Designing a minibinder for a Nonomuraea carbohydrate binding domain

A loop tryptophan, lying beside hydrophobic side chains from neighbouring strands, marked the site on the target, a carbohydrate binding domain-containing protein from Nonomuraea. The starting design was a helical minibinder of 69 residues.

Target sequence: MTSTAPKGTTIANWTDNGNNLIAFSRGDKGWVAINNESGTVTQTFTTGLPAGAYPNVACSGTVTVGSSGRATVTVPGKSPVAIHTGSTPQPNDKQATVYYRTGWTTANIHYGINGTWTTVPGVPMETACTGWKKKTITLGSATSFKTVFNNGSGTWDNNNGNDYTLGTGTSTVGIVTPNATNPCGN

Starting sequence: DYLEKLREEFEKYLDDEEIVEELYEYFEEYMIERIQKRIYKILKNSDDPEEIKIILKTIYNALKLDENN

In silico complex, binder last:
Amino acid sequence: MTSTAPKGTTIANWTDNGNNLIAFSRGDKGWVAINNESGTVTQTFTTGLPAGAYPNVACSGTVTVGSSGRATVTVPGKSPVAIHTGSTPQPNDKQATVYYRTGWTTANIHYGINGTWTTVPGVPMETACTGWKKKTITLGSATSFKTVFNNGSGTWDNNNGNDYTLGTGTSTVGIVTPNATNPCGN
Amino acid sequence: DYLEKLREEFEKYLDDEEIVEELYEYFEEYMIERIQKRIYKILKNSDDPEEIKIILKTIYNALKLDENN
């Protein structure tokens, strides 16, 4: 499975209270605390994660990580807390909202971020208003992406073979009126 | 050698050989001996097999994230 994958996410931000509580990060992607004491521990930890609210995937509750990567966490006795970036978009992840002008009844957006593309035919778009479809895409750290569109029935709009290259925030494909950040309203 | 002591604990409390082997590899690759020792002592300080299973599964899932399924 991982024979050539980078090993290397070193355990970081190790915390050891000298008794029965430990905590550590795995890179900037995950943080775990294990409290094997009988009593509850409340403490501020350096988690190394981007700011955000993360569900505790090991039990219940939510951990709020501040802009410094630190969180004040209450860890019940005999309980773990585990949070990670893989199940929830980061609050500071970049996003793009794409409005696509089309008369198609259905539309899919097939996009690529850093060379990794959706599976054909892409992701269905929502109706935003008459004549417009929309989709919000999470870009992670990327500032641009490529995309094409299709009607799910064999017709593709690939910008004459060049693809569309779009950035963060709101983009409109088709036609834009001046000052419109949302072609369906203001 | 705390890695081998930990392997005994993995085998004792986890039902899945693949998880045991993956967890052993994760501890070998990602954890220095001092951390291995601390985790081992926390496991031995627990008197409830279900607490030990929860601890091991929590650590496994945290370390597995780097493999991106």

Nothing was measured, and every structure and outcome here came from computational prediction. Each step made substitutions in the current lead, the best binder design up to that point.

The first step was I35Q, in the binder's third helix, where isoleucine had touched target Ile11 and Trp14. The I35Q form was predicted to grip the target more tightly and became the current lead. Glutamine retained only Trp14, but binder Tyr30 now met target Ile11, and binder Ile39 reached the tryptophan. A polar, flexible side chain may have let its neighbours settle closer.

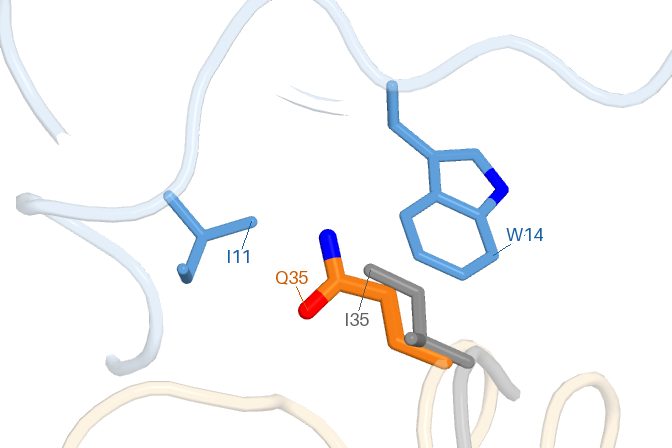
I35Q with target Ile11 and Trp14, showing the old side chain in gray, the new one in orange and target residues in blue. Here and below, any dashes link polar atoms that lie close in one sampled model; the discussion ignores those that don't recur across predictions.

One helical turn along, I39Y replaced an isoleucine resting against target Trp14 and Ile22. The variant was predicted to be a far worse binder than the current lead and was dropped. It could not be placed reliably on the target, so any explanation was tentative, but tyrosine may have been too large for the space.

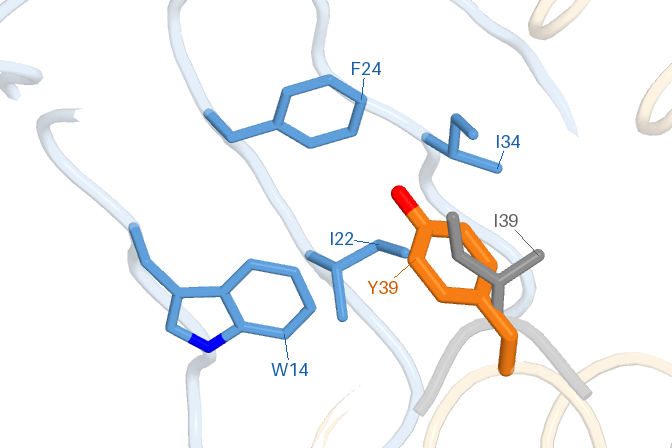
I39Y with target Trp14, Ile22, Phe24 and Ile34.

The next step paired Y30L in the second helix with A62I in the fourth. The tyrosine had touched target Ile11 and hydrogen-bonded to target Arg26, while the alanine had met target Val32. The variant showed improved predicted binding, and both substitutions were kept. Leucine contacted both former partners without the hydrogen bond, and isoleucine added target Gly30 and Ala82. Fuller hydrophobic coverage plausibly helped, although neither substitution could be credited alone.

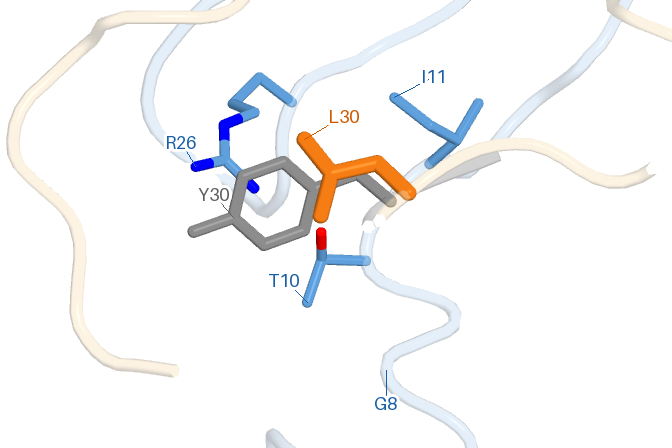
Y30L with target Gly8, Thr10, Ile11 and Arg26.

I62Y then replaced that new isoleucine, while N68H changed a tail residue that had grazed target Lys29. This form was predicted to grip far less tightly and was discarded. Tyrosine spread across target Phe24 to Arg26 and Gly30 to Val32, hydrogen-bonding to the backbone but leaving Ala82. Histidine found no lasting partner, and binder Leu65 lost target Lys29. The bulky ring may have disturbed the fit, though this step could not separate the substitutions.

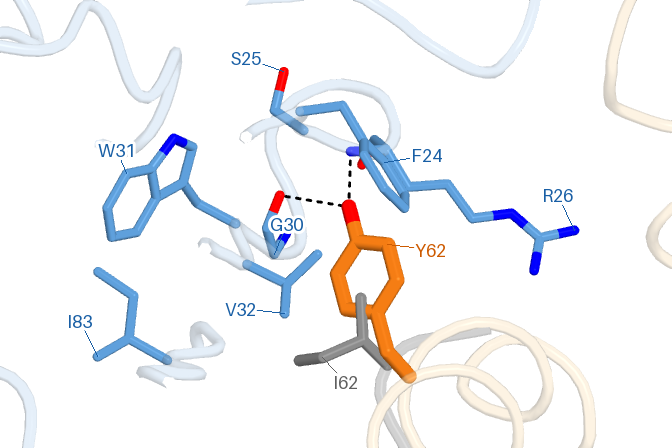
I62Y with target residues including Phe24, Arg26, Gly30 and Val32.

I42K and I54M came together. Binder Ile42, in the third helix, had touched target Asn20 and Asn36, and binder Ile54, in the fourth, had lain on target Pro80. The variant was modelled as a worse binder than the current lead and was set aside. Methionine kept the proline contact, while lysine retained Asn36 and exchanged Asn20 for target Leu21 and Ile22. Placing a charge beside these nonpolar residues was a possible cost.

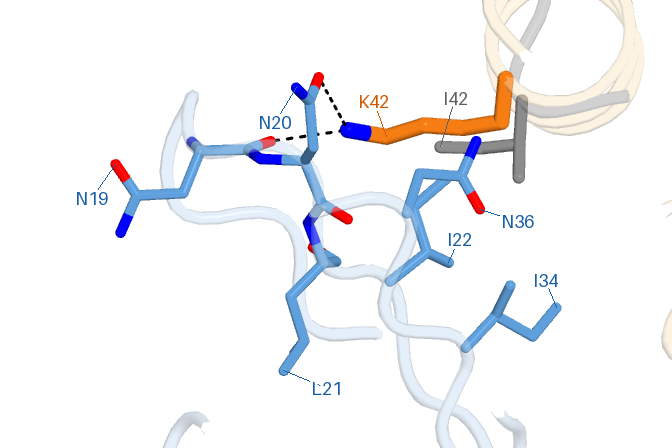
I42K with target residues including Asn20, Leu21, Ile22 and Asn36.

E4M altered a first-helix glutamate with no persistent target contact. The variant showed essentially unchanged predicted binding and was not kept. Methionine also stayed off the interface, which probably explained the result, although binder Asp66 picked up contact with target Gly8.

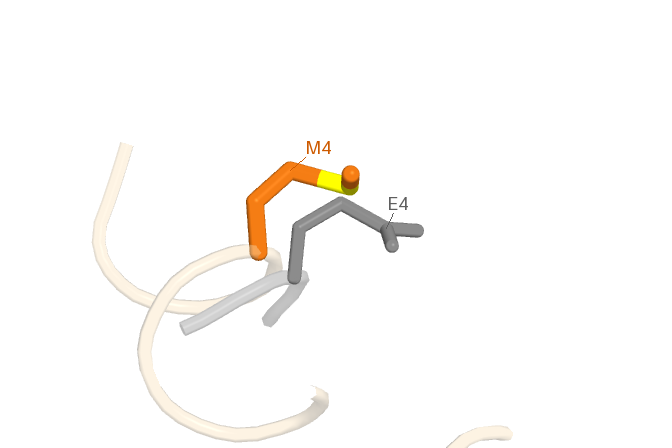
E4M, with no target residue near enough to draw.

I62L revisited the binder isoleucine lying over target Gly30, Val32 and Ala82. This form was expected to grip about as tightly, so isoleucine stayed. Leucine gave up Ala82 and reached target Phe24, Arg26 and Trp31. Its partners resembled those of tyrosine, suggesting that side-chain character mattered more here than the breadth of contact.

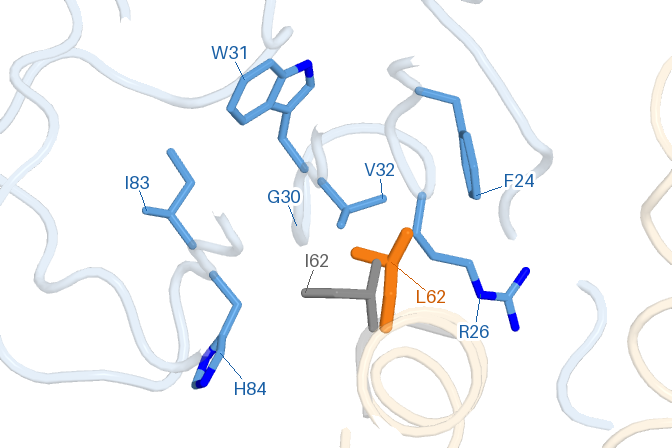
I62L with target residues including Phe24, Arg26, Trp31 and Val32.

The following step combined E29Y in the second helix with L63Y in the fourth. The glutamate had brushed target Gly8, and the leucine backbone had hydrogen-bonded to target Arg26. The variant was predicted to be a much worse binder than the current lead and was rejected. Binder Tyr29 met target Ala5, and binder Tyr63 lay against target Ile11, Phe24 and Arg26. Meanwhile, binder Leu30 lost Ile11 and Arg26, and binder Thr58 lost target Pro80. One or both rings may have displaced established packing.

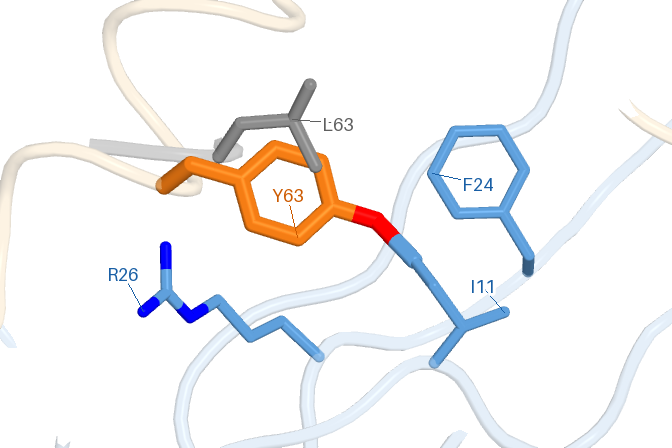
L63Y with target Ile11, Phe24 and Arg26.

E51N and E67S removed two negative charges. The first glutamate, in the fourth helix, had leaned on target Lys78, and the second, in the tail, had skimmed target Thr10 and Lys29. The variant showed about the same computed binding and was not adopted. Both replacements made only glancing contacts, suggesting that neither charge was essential.

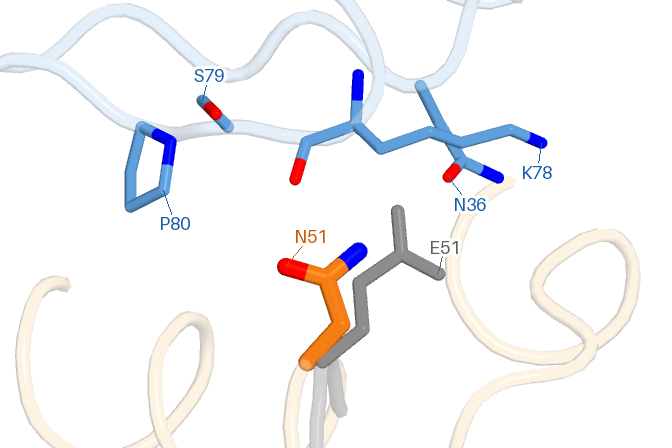
E51N with target Asn36, Lys78, Ser79 and Pro80.

R38K and I42R both fell in the third helix. Binder Arg38 had touched target Trp14, formed a salt bridge with target Asp16 and hydrogen-bonded to the target Asn19 backbone. The isoleucine had contacted target Asn20 and Asn36. This form was predicted to grip far less tightly, and the current lead stood. Lysine preserved the tryptophan contact and salt bridge but lost the backbone bond, perhaps because it lacked arginine's broad hydrogen-bonding group. Binder Arg42 left Asn20 and engaged target Ile34, Asn35 and Asn36. Either substitution could have been responsible.

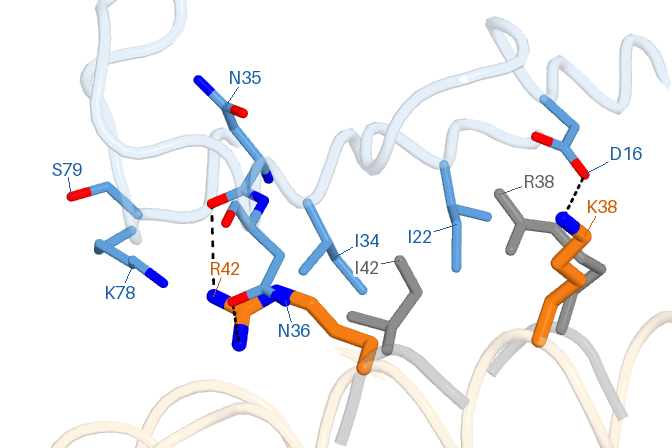
R38K and I42R with target residues including Asp16, Ile34, Asn35 and Asn36.

N68H was then made alone, replacing the tail asparagine that had grazed target Lys29. The variant was modelled as about as good a binder as the current lead and was not retained. Histidine again had no stable partner. This pointed to I62Y as the likely cause of the earlier pair's large loss.

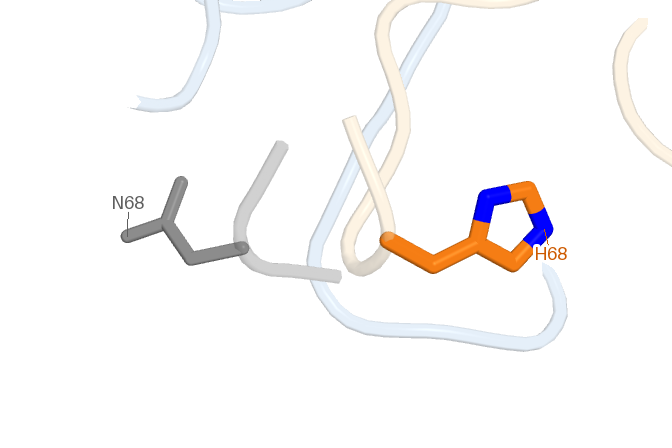
N68H, with the old binder overlaid on the new pose and no target residue near enough to draw.

S46M and I55T changed a loop serine that had lightly touched target Asn36 and a fourth-helix isoleucine seated on target Ile34. The variant showed improved predicted binding and became the current lead. Methionine lay against Asn36, while threonine, branched like isoleucine, kept Ile34. The backbone hydrogen bond to Asn36 passed from binder Ile42 to binder Asn45, Ile42 met target Ile22, and binder Ile62 reached target His84. This reseating may have produced the gain, which belonged to the pair.

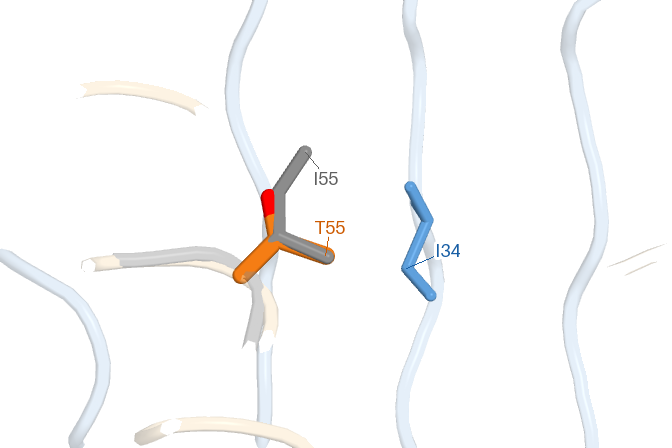
I55T with target Ile34.

M31F replaced a loop methionine touching target Ile11 and Phe24, and N69D replaced the terminal asparagine, which had brushed target Lys29. This form was predicted to grip about as tightly and was not carried forward. Phenylalanine kept both partners and added target Trp14, while aspartate made no lasting contact. Either hydrophobic side chain seemed to suit this patch.

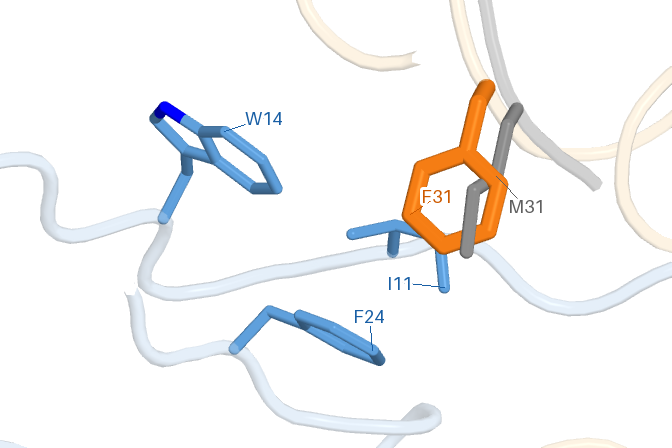
M31F with target Ile11, Trp14 and Phe24.

E29Q and Q35R changed residues that by now rested on target Lys7 and Trp14, respectively. The variant was predicted to be roughly as good a binder as the current lead, which was retained. Glutamine only grazed target Pro6. The new arginine contacted Trp14 as binder Arg38 lost it, so the changes may have offset one another.

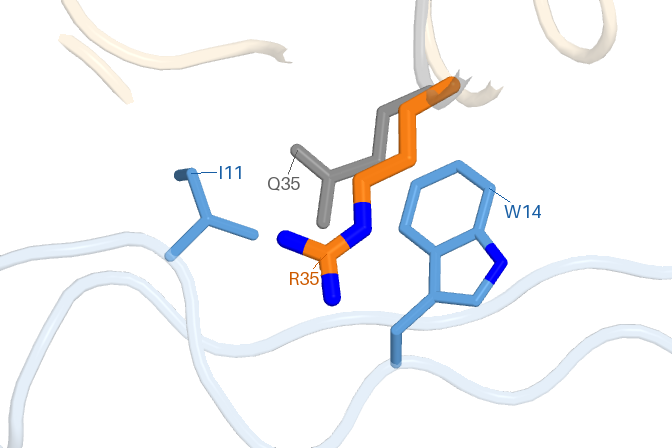
Q35R with target Ile11 and Trp14.

L65T altered a tail leucine that had touched target Lys29 and His84 and hydrogen-bonded through its backbone to target Arg26. The variant showed essentially unchanged predicted binding and was not kept. Threonine held only His84, suggesting that the other contacts contributed little.

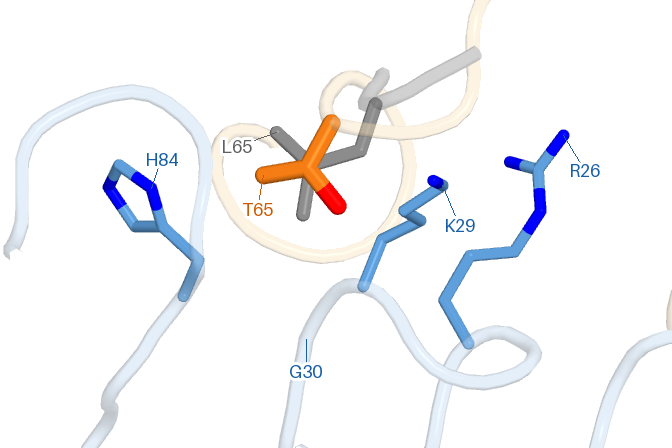
L65T with target Arg26, Lys29, Gly30 and His84.

The best design overall carried Y30L, I35Q, S46M, I55T and A62I. Its interface was modelled with confidence, and its predicted binding was far better than that of the starting design.

Final sequence: DYLEKLREEFEKYLDDEEIVEELYEYFEELMIERQQKRIYKILKNMDDPEEIKITLKTIYNILKLDENN

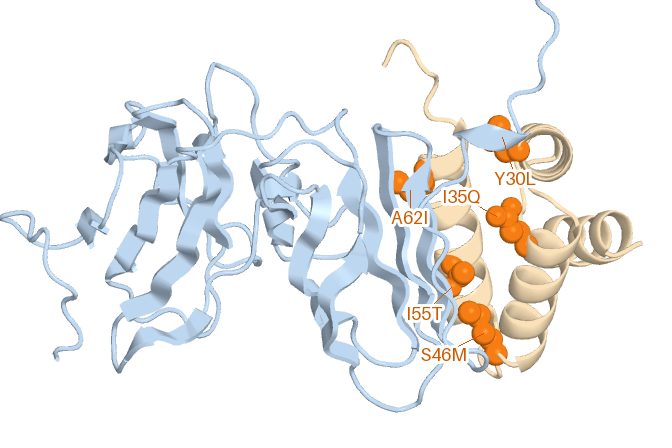
The final complex, with the target in pale blue, the binder in pale orange and side chains differing from the start as orange spheres.

Taken together, the predictions favored a largely aliphatic binder surface. Leu30 and Met31 covered target Ile11, Ile39 and Ile42 covered target Ile22, and Thr55 and Ile59 covered target Ile34. Binder Ile54 and Thr58 lay on target Pro80, with isoleucine or leucine at position 62 over target Val32. Around this core, the favored design placed binder Gln35 on target Trp14, binder Arg38 on target Asp16 and Asn19, and binder Asn45 and Met46 beside target Asn36.

The predictions disfavored tyrosine at binder position 39 and probably at 62, although position 31 accepted a phenylalanine ring. On the evidence of paired substitutions only, they also disfavored tyrosines at 29 and 63, a positive charge at 42 and lysine at 38. The substitutions tried in the first helix and the tail offered little, and additional contacts alone did not ensure better predicted binding.